# Editing a nanobody against an SCP2 sterol-binding domain-containing protein

The target, from Paracoccaceae: MSEMVKAGVKALRKKVGDRKFDGSVRFVIRDEGSIRIDENGVSIDDSDAEVTLTASVDTFRGIIEGKVKPATAFMTGRLKVDGSMGTAMKLAGLLG

The starting nanobody (both chains are numbered sequentially): EVQLVESGGGLVQAGGSLRLSCVASGINFRLLFAAWYRQPPGNERDWVATIRGGKTVYADSVKGRFTVSRDNAKNTLYLQMNSLEPEDTATYYCWDALRGIWGQGTLVTVSS

A model of the two together, with the target as the first chain:
């Protein structure tokens, strides 16, 4: 299991807390693995979701460390969004 | 610095219409990636609509009833709300995604 994926799960669990996310999101970290966020929380899972967010390790690290805003990464092509933009926006509002 | 100020909230009867405004104060403000969210009493903040460039996307619950628009000359984002329902009762927030800035919110109450 990738150390970056493990660190990502910890960071995302901290941000989500006890809240139940109304939707499903899959973060694909290129060459590392996938993280899922749904009503059950944050897990290491590559199952299909309402939206798939794809980024490099460096972009993902920047996002979870608070150094890169997800919207900026999306607008500059560093974060790819496939599927429900609405679900992505729900997550952004929860975390933001 | 940029601040977002929402206005236009109030009490309206079901079936009615209301237009919310989100005015950017301070430095020149272009809403390249902005959104409306709402927080019903006692509930979490829900996404309502997004404008990104010239593209708009709406939550299913508001499609066909709500319209987002932008007036660059006035540095203002609008949310036109038609066919309002009691379930639309909430505090409405404007959010600038690129700067991570929220407004203070404006209360909308829809009575039957």
């Amino acid at each position: 299991m990738s150390e970056m994926v493990k660190a990502g799960v910890k960071a995302l669990r901290k941000k989500v807390g006890d809240r139940k996310f109304d939707g499903s999101v899959r973060f694909v970290i290129r060459d590392e693995g996938s993280i899922r966020i749904d009503e059950n929380g944050v897990s290491i899972d590559d199952s299909d979701a309402e939206v798939t967010l794809t980024a490099s390790v460096d972009t993902f690290r920047g996002i979870i460390e608070g150094k890169v805003k997800p919207a900026t990464a999306f607008m500059t092509g560093r974060l790819k969004v496939d599927g429900s933009m609405g679900t992505a926006m729900k997550l952004a509002g929860l975390l933001g | 610095e940029v601040q977002l100020v929402e206005s236009g909230g109030g009490l309206v009867q079901a079936g009615g219409s209301l237009r919310l405004s989100c005015v950017a104060s301070g430095i020149n403000f272009r809403l390249l990636f902005a959104a409306w969210y709402r927080q019903p009493p006692g509930n979490e903040r829900d996404w309502v609509a997004t404008i990104r460039g010239g593209k708009t996307v709406y939550a299913d619950s508001v499609k066909g009833r709500f319209t987002v628009s932008r007036d660059n000359a006035k540095n203002t984002l609008y949310l036109q709300m038609n066919s309002l329902e009691p379930e639309d009762t909430a505090t409405y927030y404007c959010w600038d995604a690129l700067r991570g800035i929220w407004g203070q919110g404006t209360l909308v109450t829809v009575s039957s």

Every structure here is computed, and every effect on binding is a prediction from those models rather than a measurement.

## Step 1: L98V/R99W

With L98V/R99W in CDR3, the modelled interaction gets weaker. The binder's Leu98 rests against target Ala71 and Thr72, whereas the shorter valine meets Met75 instead, and binder Arg52 loses its own contact with Met75. Trp99 only grazes target Lys69, as the arginine does, so its large ring finds little to cover. The starting design remains the running best.

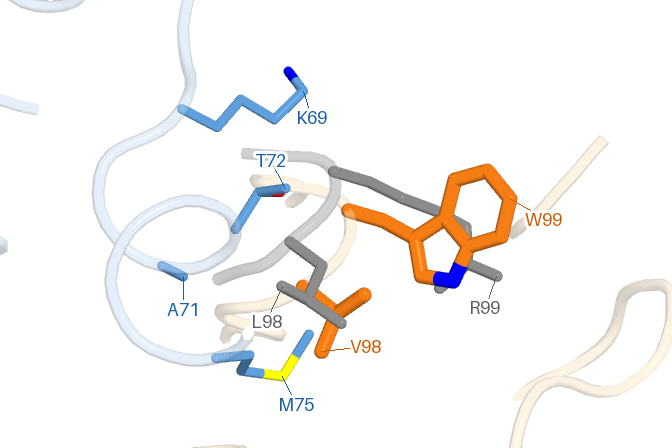
L98V/R99W near target Lys69, Ala71, Thr72 and Met75, with old side chains in gray, new ones in orange and target residues in blue. Throughout, dashed lines are the polar contacts of just the one model drawn; the text follows the consensus of the predictions, so the two can differ.

## Step 2: F33P/L98F

F33P/L98F makes the modelled interaction much weaker, and the binder can no longer be placed reliably. In the running best, Phe33 of CDR1 covers a hydrophobic patch formed by target Ala71, Phe74, Met75 and Met89. Proline lacks that reach and constrains the backbone, a plausible cause, although the bulkier Phe98 arrives at the same time. Neither edit is kept.

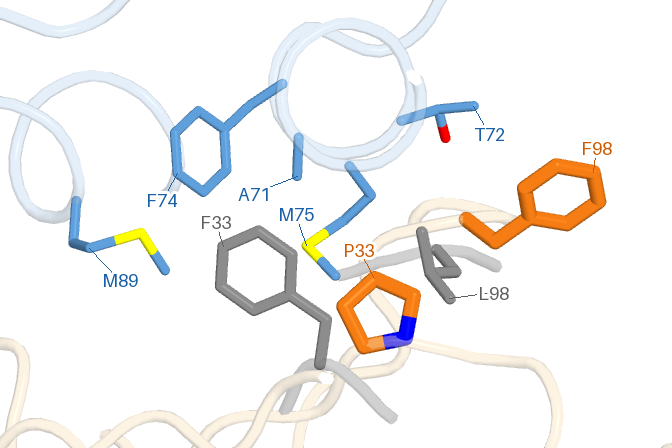
F33P/L98F with target Ala71, Thr72, Phe74, Met75 and Met89.

## Step 3: A97L/G100E

After A97L/G100E in CDR3, the modelled interaction gets stronger. Both original residues hardly reach the target. Leu97 now lies against target Ala71 and Met89, while Glu100 settles against target Lys69, where opposite charges may help. Binder Leu98 gains a backbone hydrogen bond to Lys69, and binder Trp95 trades Met89 for Gly96. Either edit could explain the gain, and both enter the running best.

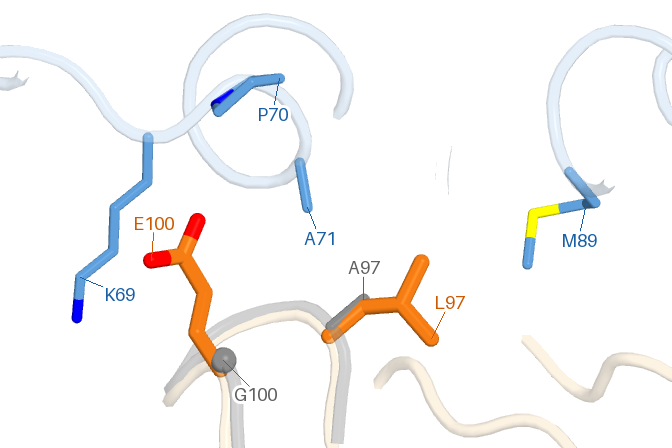
A97L/G100E with target Lys69, Pro70, Ala71 and Met89.

## Step 4: F29S/L97V

The modelled interaction strengthens with F29S/L97V. CDR1 position 29 has no lasting contact with the target as either residue. Val97 keeps target Met89 but lets go of Ala71, and the binder also loses the Trp95 contact with Gly96 and the Leu98 hydrogen bond to Lys69. These losses do not explain an improvement. Both edits are carried forward.

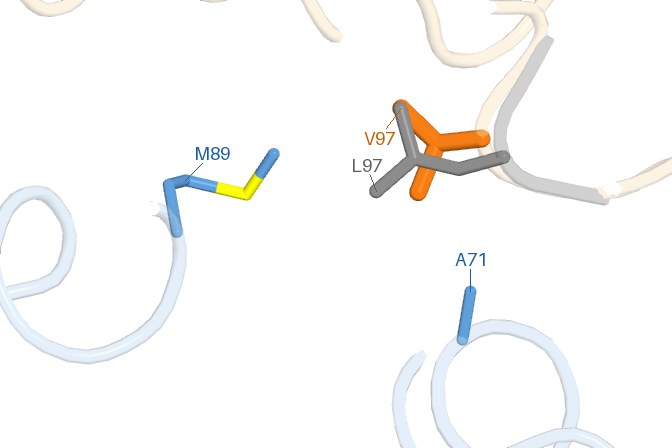
L97V with target Ala71 and Met89.

## Step 5: R52K/R99H

R52K/R99H weakens the modelled interaction. In CDR2, Lys52 leans on target Phe74 and Met75 just as arginine does, and His99, like Arg99, only brushes target Lys69. Arginine's flat end group may suit an aromatic neighbour better than lysine's amine, but the unchanged contacts leave the cause open. The running best stands.

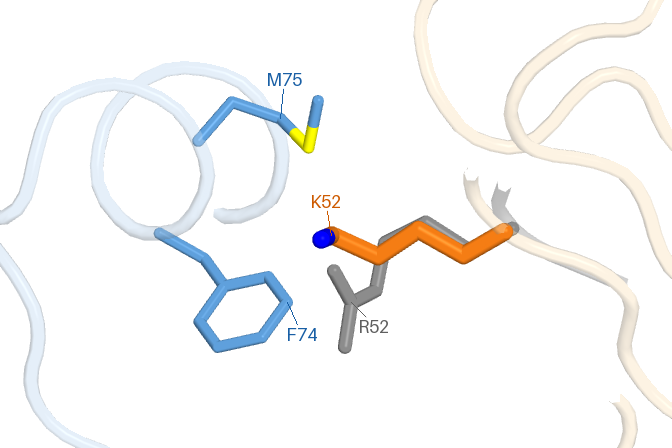
R52K with target Phe74 and Met75.

## Step 6: F33L/L98Y

Under F33L/L98Y, the modelled interaction is far weaker, with no dependable binding position. Leucine is hydrophobic but lacks the broad face that binder Phe33 spreads over the target's Phe74 patch. Tyrosine, meanwhile, puts a larger ring with a polar tip where binder Leu98 meets the small target Ala71. Either could disturb the fit, and both are dropped.

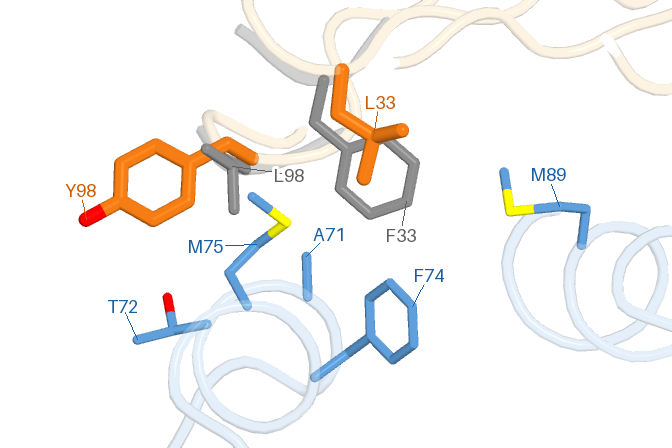
F33L/L98Y with target Ala71, Thr72, Phe74, Met75 and Met89.

## Step 7: R52F/L98D

The pair R52F/L98D gives a weaker modelled interaction. Phe52 stays on target Phe74 and exchanges Met75 for Met85, all reasonable partners for a ring. Asp98 leaves target Ala71, hydrogen bonds to Thr72 and sits against Met75. A charge beside that nonpolar side chain may cost more than the hydrogen bond returns. The running best is unchanged.

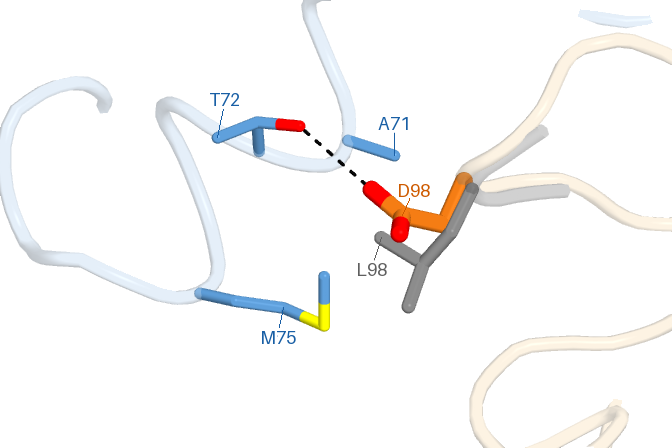
L98D with target Ala71, Thr72 and Met75.

## Step 8: F33D/R52E

With F33D/R52E, the modelled interaction weakens sharply and the complex has no trustworthy arrangement. Binder Phe33 and Arg52 both cover target Phe74 and Met75. Acids in their place would have to shed water against a surface with no countercharge, which probably accounts for the loss. The pair is discarded.

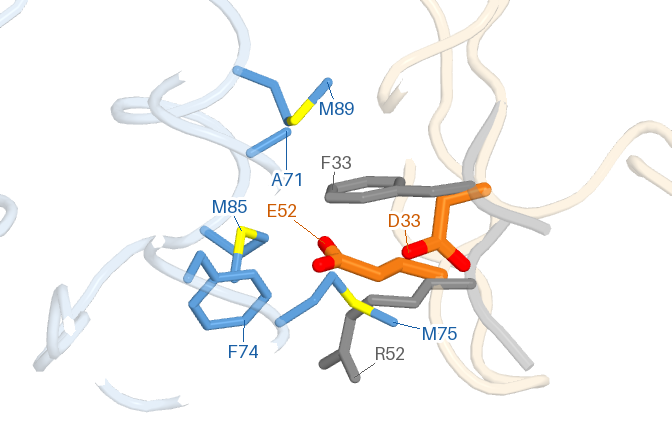
F33D/R52E, laid onto the earlier design's pose, with target Ala71, Phe74, Met75, Met85 and Met89.

## Step 9: L98H/R99V

L98H/R99V leaves the modelled interaction much weaker. Binder Leu98's contact with target Ala71 disappears, neither new residue holds on to the target, and the binder shifts. Its Phe33 comes off Ala71 and Met89, and its framework Tyr37 loses a hydrogen bond to the backbone of target Gly93. This stretch of CDR3 seems to help position the rest of the interface, and it stays as it was.

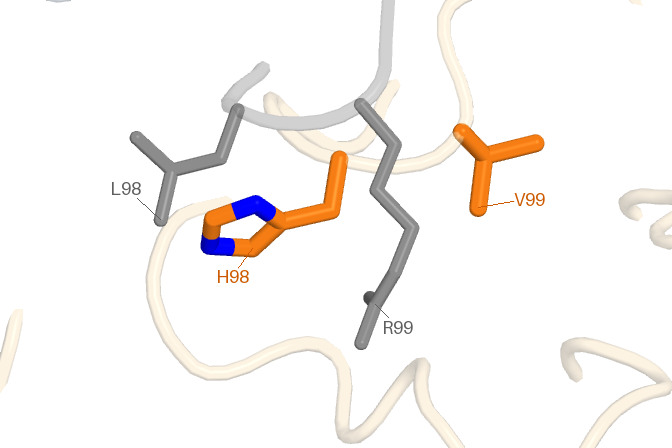
L98H/R99V, with the old binder laid onto the new pose and no target residue close enough to draw.

## Step 10: R52Y/G54S

R52Y/G54S in CDR2 produces a stronger modelled interaction. Where Arg52 meets target Phe74 and Met75, tyrosine meets Phe74 and Met85, offering an uncharged ring to nonpolar neighbours. Position 54 makes no persistent contact before or after, so tyrosine is the likelier contributor, though serine could influence the loop's shape. This design becomes the running best.

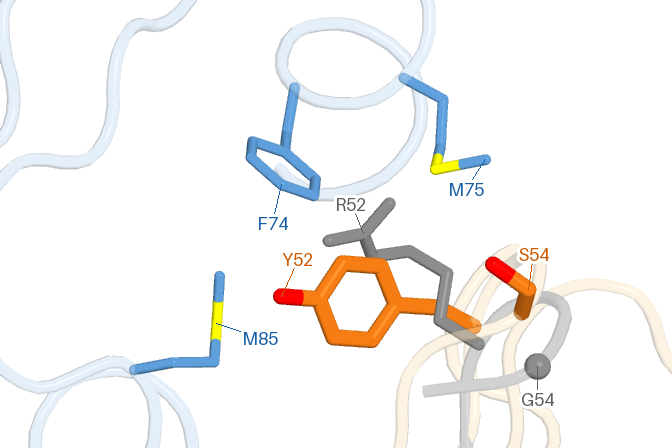
R52Y/G54S with target Phe74, Met75 and Met85.

## Step 11: F33L/Y52R

The modelled interaction becomes far weaker with F33L/Y52R. Leu33 only skims target Phe74 and Met75 and no longer reaches Ala71 or Met89. Arg52 returns to Phe74 and Met75, giving up tyrosine's contact with Met85. Removing both rings appears to leave the hydrophobic patch poorly covered, and the running best keeps them.

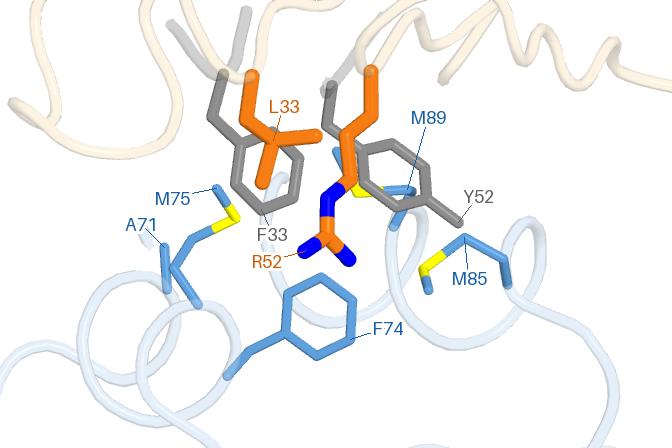
F33L/Y52R with target Ala71, Phe74, Met75, Met85 and Met89.

## Step 12: F33M/T50I

On making F33M/T50I, the modelled interaction weakens. Met33 holds target Phe74 and Met75 but misses Ala71 and Met89, suggesting that a flexible chain only partly replaces the ring. Ile50 in CDR2 touches Met89 as threonine does, and binder Tyr37 and Trp95 also close in on that residue. The added packing evidently does not compensate, so neither edit stays.

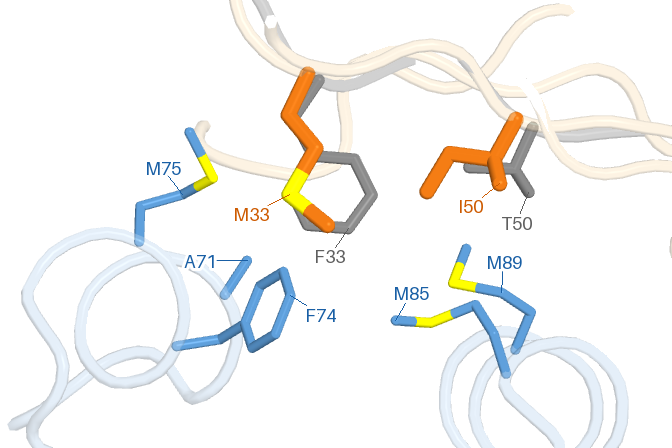
F33M/T50I with target Ala71, Phe74, Met75, Met85 and Met89.

## Step 13: A35L/L98I

A35L/L98I weakens the modelled interaction greatly, leaving the binder's placement uncertain. Ala35 in CDR1 just reaches target Met89, and a leucine there may crowd a space already bordered by other binder side chains. Isoleucine also changes the branching of the residue that meets target Ala71. The two effects cannot be separated, and both edits are set aside.

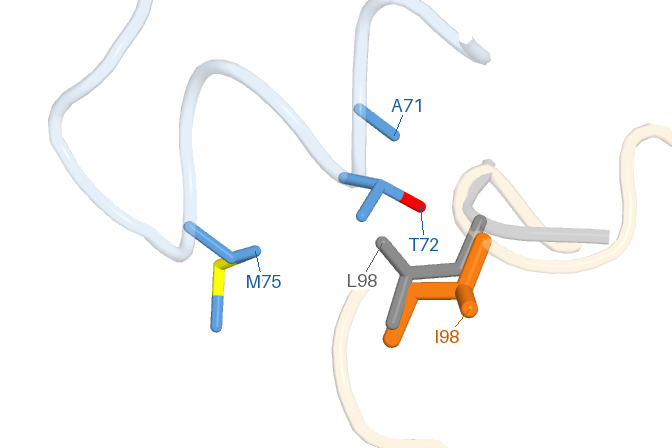
L98I with target Ala71, Thr72 and Met75.

## Step 14: T50M/Y52I

With T50M/Y52I, the modelled interaction comes out weaker. The longer Met50 adds target Met85 to its contact with Met89. Ile52, however, touches only Met75, abandoning the Phe74 and Met85 that tyrosine covers, and binder Val97 slips off Met89. Hydrophobicity alone may be insufficient at position 52 without the reach to Phe74. The running best holds.

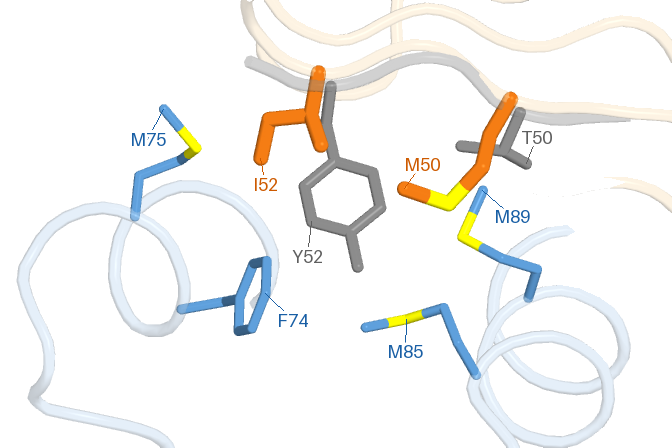
T50M/Y52I with target Phe74, Met75, Met85 and Met89.

## Step 15: L98F/R99Y

L98F/R99Y yields a weaker modelled interaction. Phe98 meets target Thr72 instead of Ala71 and forms a backbone hydrogen bond to Lys69. In the running best, binder Arg99 makes such a bond, whereas Tyr99 scarcely touches the lysine. The bond has in effect moved along the loop, so the lost Ala71 packing is one possible cost. The edits are not retained.

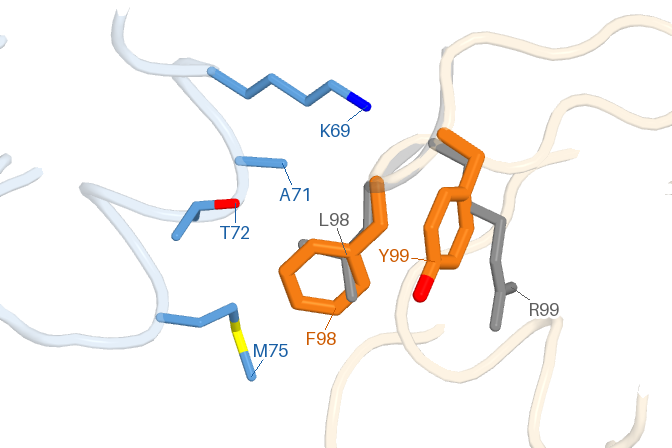
L98F/R99Y with target Lys69, Ala71, Thr72 and Met75.

## Step 16: F33L/E100T

Following F33L/E100T, the modelled interaction is much weaker. Leu33 reaches target Ala71 and Met75 but neither Phe74 nor Met89. The short, neutral Thr100 largely loses glutamate's contact with target Lys69, and binder Val97 leaves Met89. Leu33 has now accompanied a large drop with three different partner edits, which casts suspicion on it without isolating it. The running best stays.

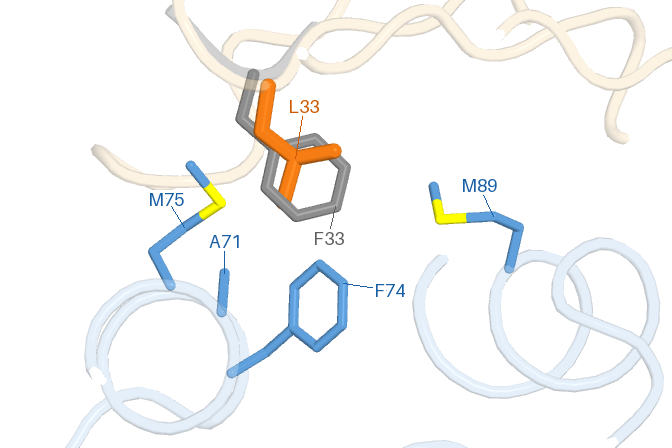
F33L with target Ala71, Phe74, Met75 and Met89.

## Step 17: T50V/Y52W

T50V/Y52W leaves the modelled interaction about as strong as before. Valine, similar in shape to threonine, keeps target Met89. Trp52 retains target Phe74 and Met85 and adds Met75, while binder Trp95 picks up Met89. A larger ring seems to be tolerated here, but the pair brings no clear gain and is not adopted.

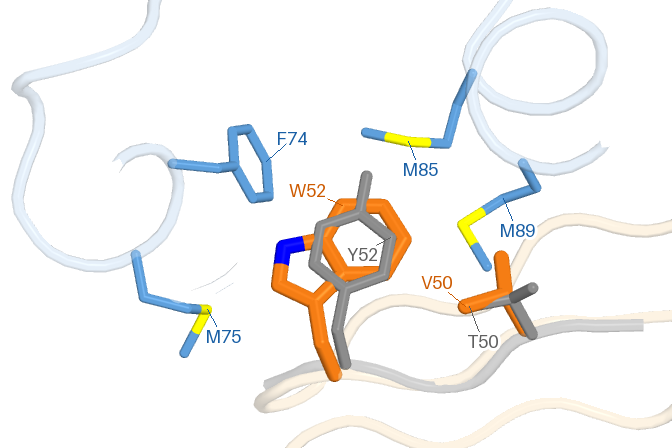
T50V/Y52W with target Phe74, Met75, Met85 and Met89.

## Step 18: W95Y/E100Y

With W95Y/E100Y in CDR3, the modelled interaction gets far weaker. Trp95 lies across target Ala92, Gly93 and Gly96, small residues that let a wide ring approach closely, whereas Tyr95 only grazes Gly96. Tyr100 still meets target Lys69, though without a complementary charge. Binder Leu98 gains a backbone hydrogen bond to Lys69, and binder Val97 loses Met89. Both edits plausibly contribute, and neither is kept.

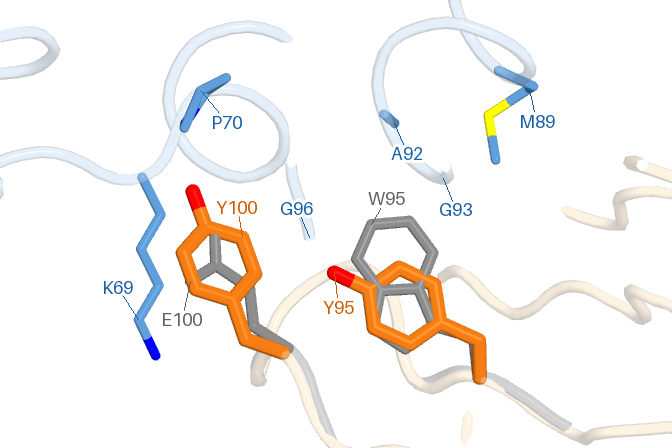
W95Y/E100Y with target Lys69, Pro70, Met89, Ala92, Gly93 and Gly96.

## The final design

The best design overall comes from step 10 and carries F29S/R52Y/G54S/A97V/G100E. Its modelled interaction is far stronger than that of the start, and its interface is predicted with confidence.

Final sequence: EVQLVESGGGLVQAGGSLRLSCVASGINSRLLFAAWYRQPPGNERDWVATIYGSKTVYADSVKGRFTVSRDNAKNTLYLQMNSLEPEDTATYYCWDVLREIWGQGTLVTVSS

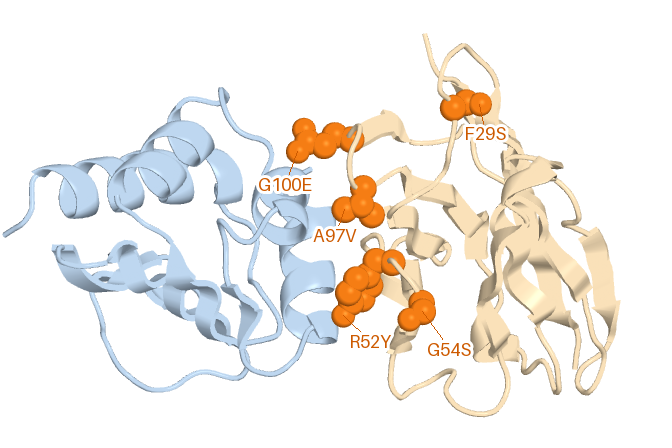
The whole final complex, with the target in pale blue, the binder in pale orange and side chains that differ from the start as orange spheres.

## What this target wants

The predictions favor broad aromatic coverage of the target's hydrophobic helical surface. Binder Phe33 is central, spanning target Ala71, Phe74, Met75 and Met89, and every design that replaces it fares worse. At binder position 52, the models favor a ring reaching Phe74 and Met85: tyrosine, with tryptophan comparable alongside Val50. Phenylalanine there appears only in a weaker design with Asp98, so its merit is unresolved.

Target Met89 is also met by binder Trp47, Thr50 and Val97, and modest side chains seem sufficient at the latter two positions. Binder Tyr37 hydrogen bonds to the target backbone at Met89 and Gly93, while Trp95 provides a wide face for Ala92, Gly93 and Gly96. At the other edge, the models favor binder Leu98 against target Ala71, with Arg99's backbone and an acidic Glu100 at target Lys69.

The predictions argue against acids on the hydrophobic patch, smaller residues at binder positions 33 and 95, added bulk at 35, and replacing Leu98 or Arg99. Since all edits come in pairs, these preferences are inferences, firmest where the same pattern recurs with different partners.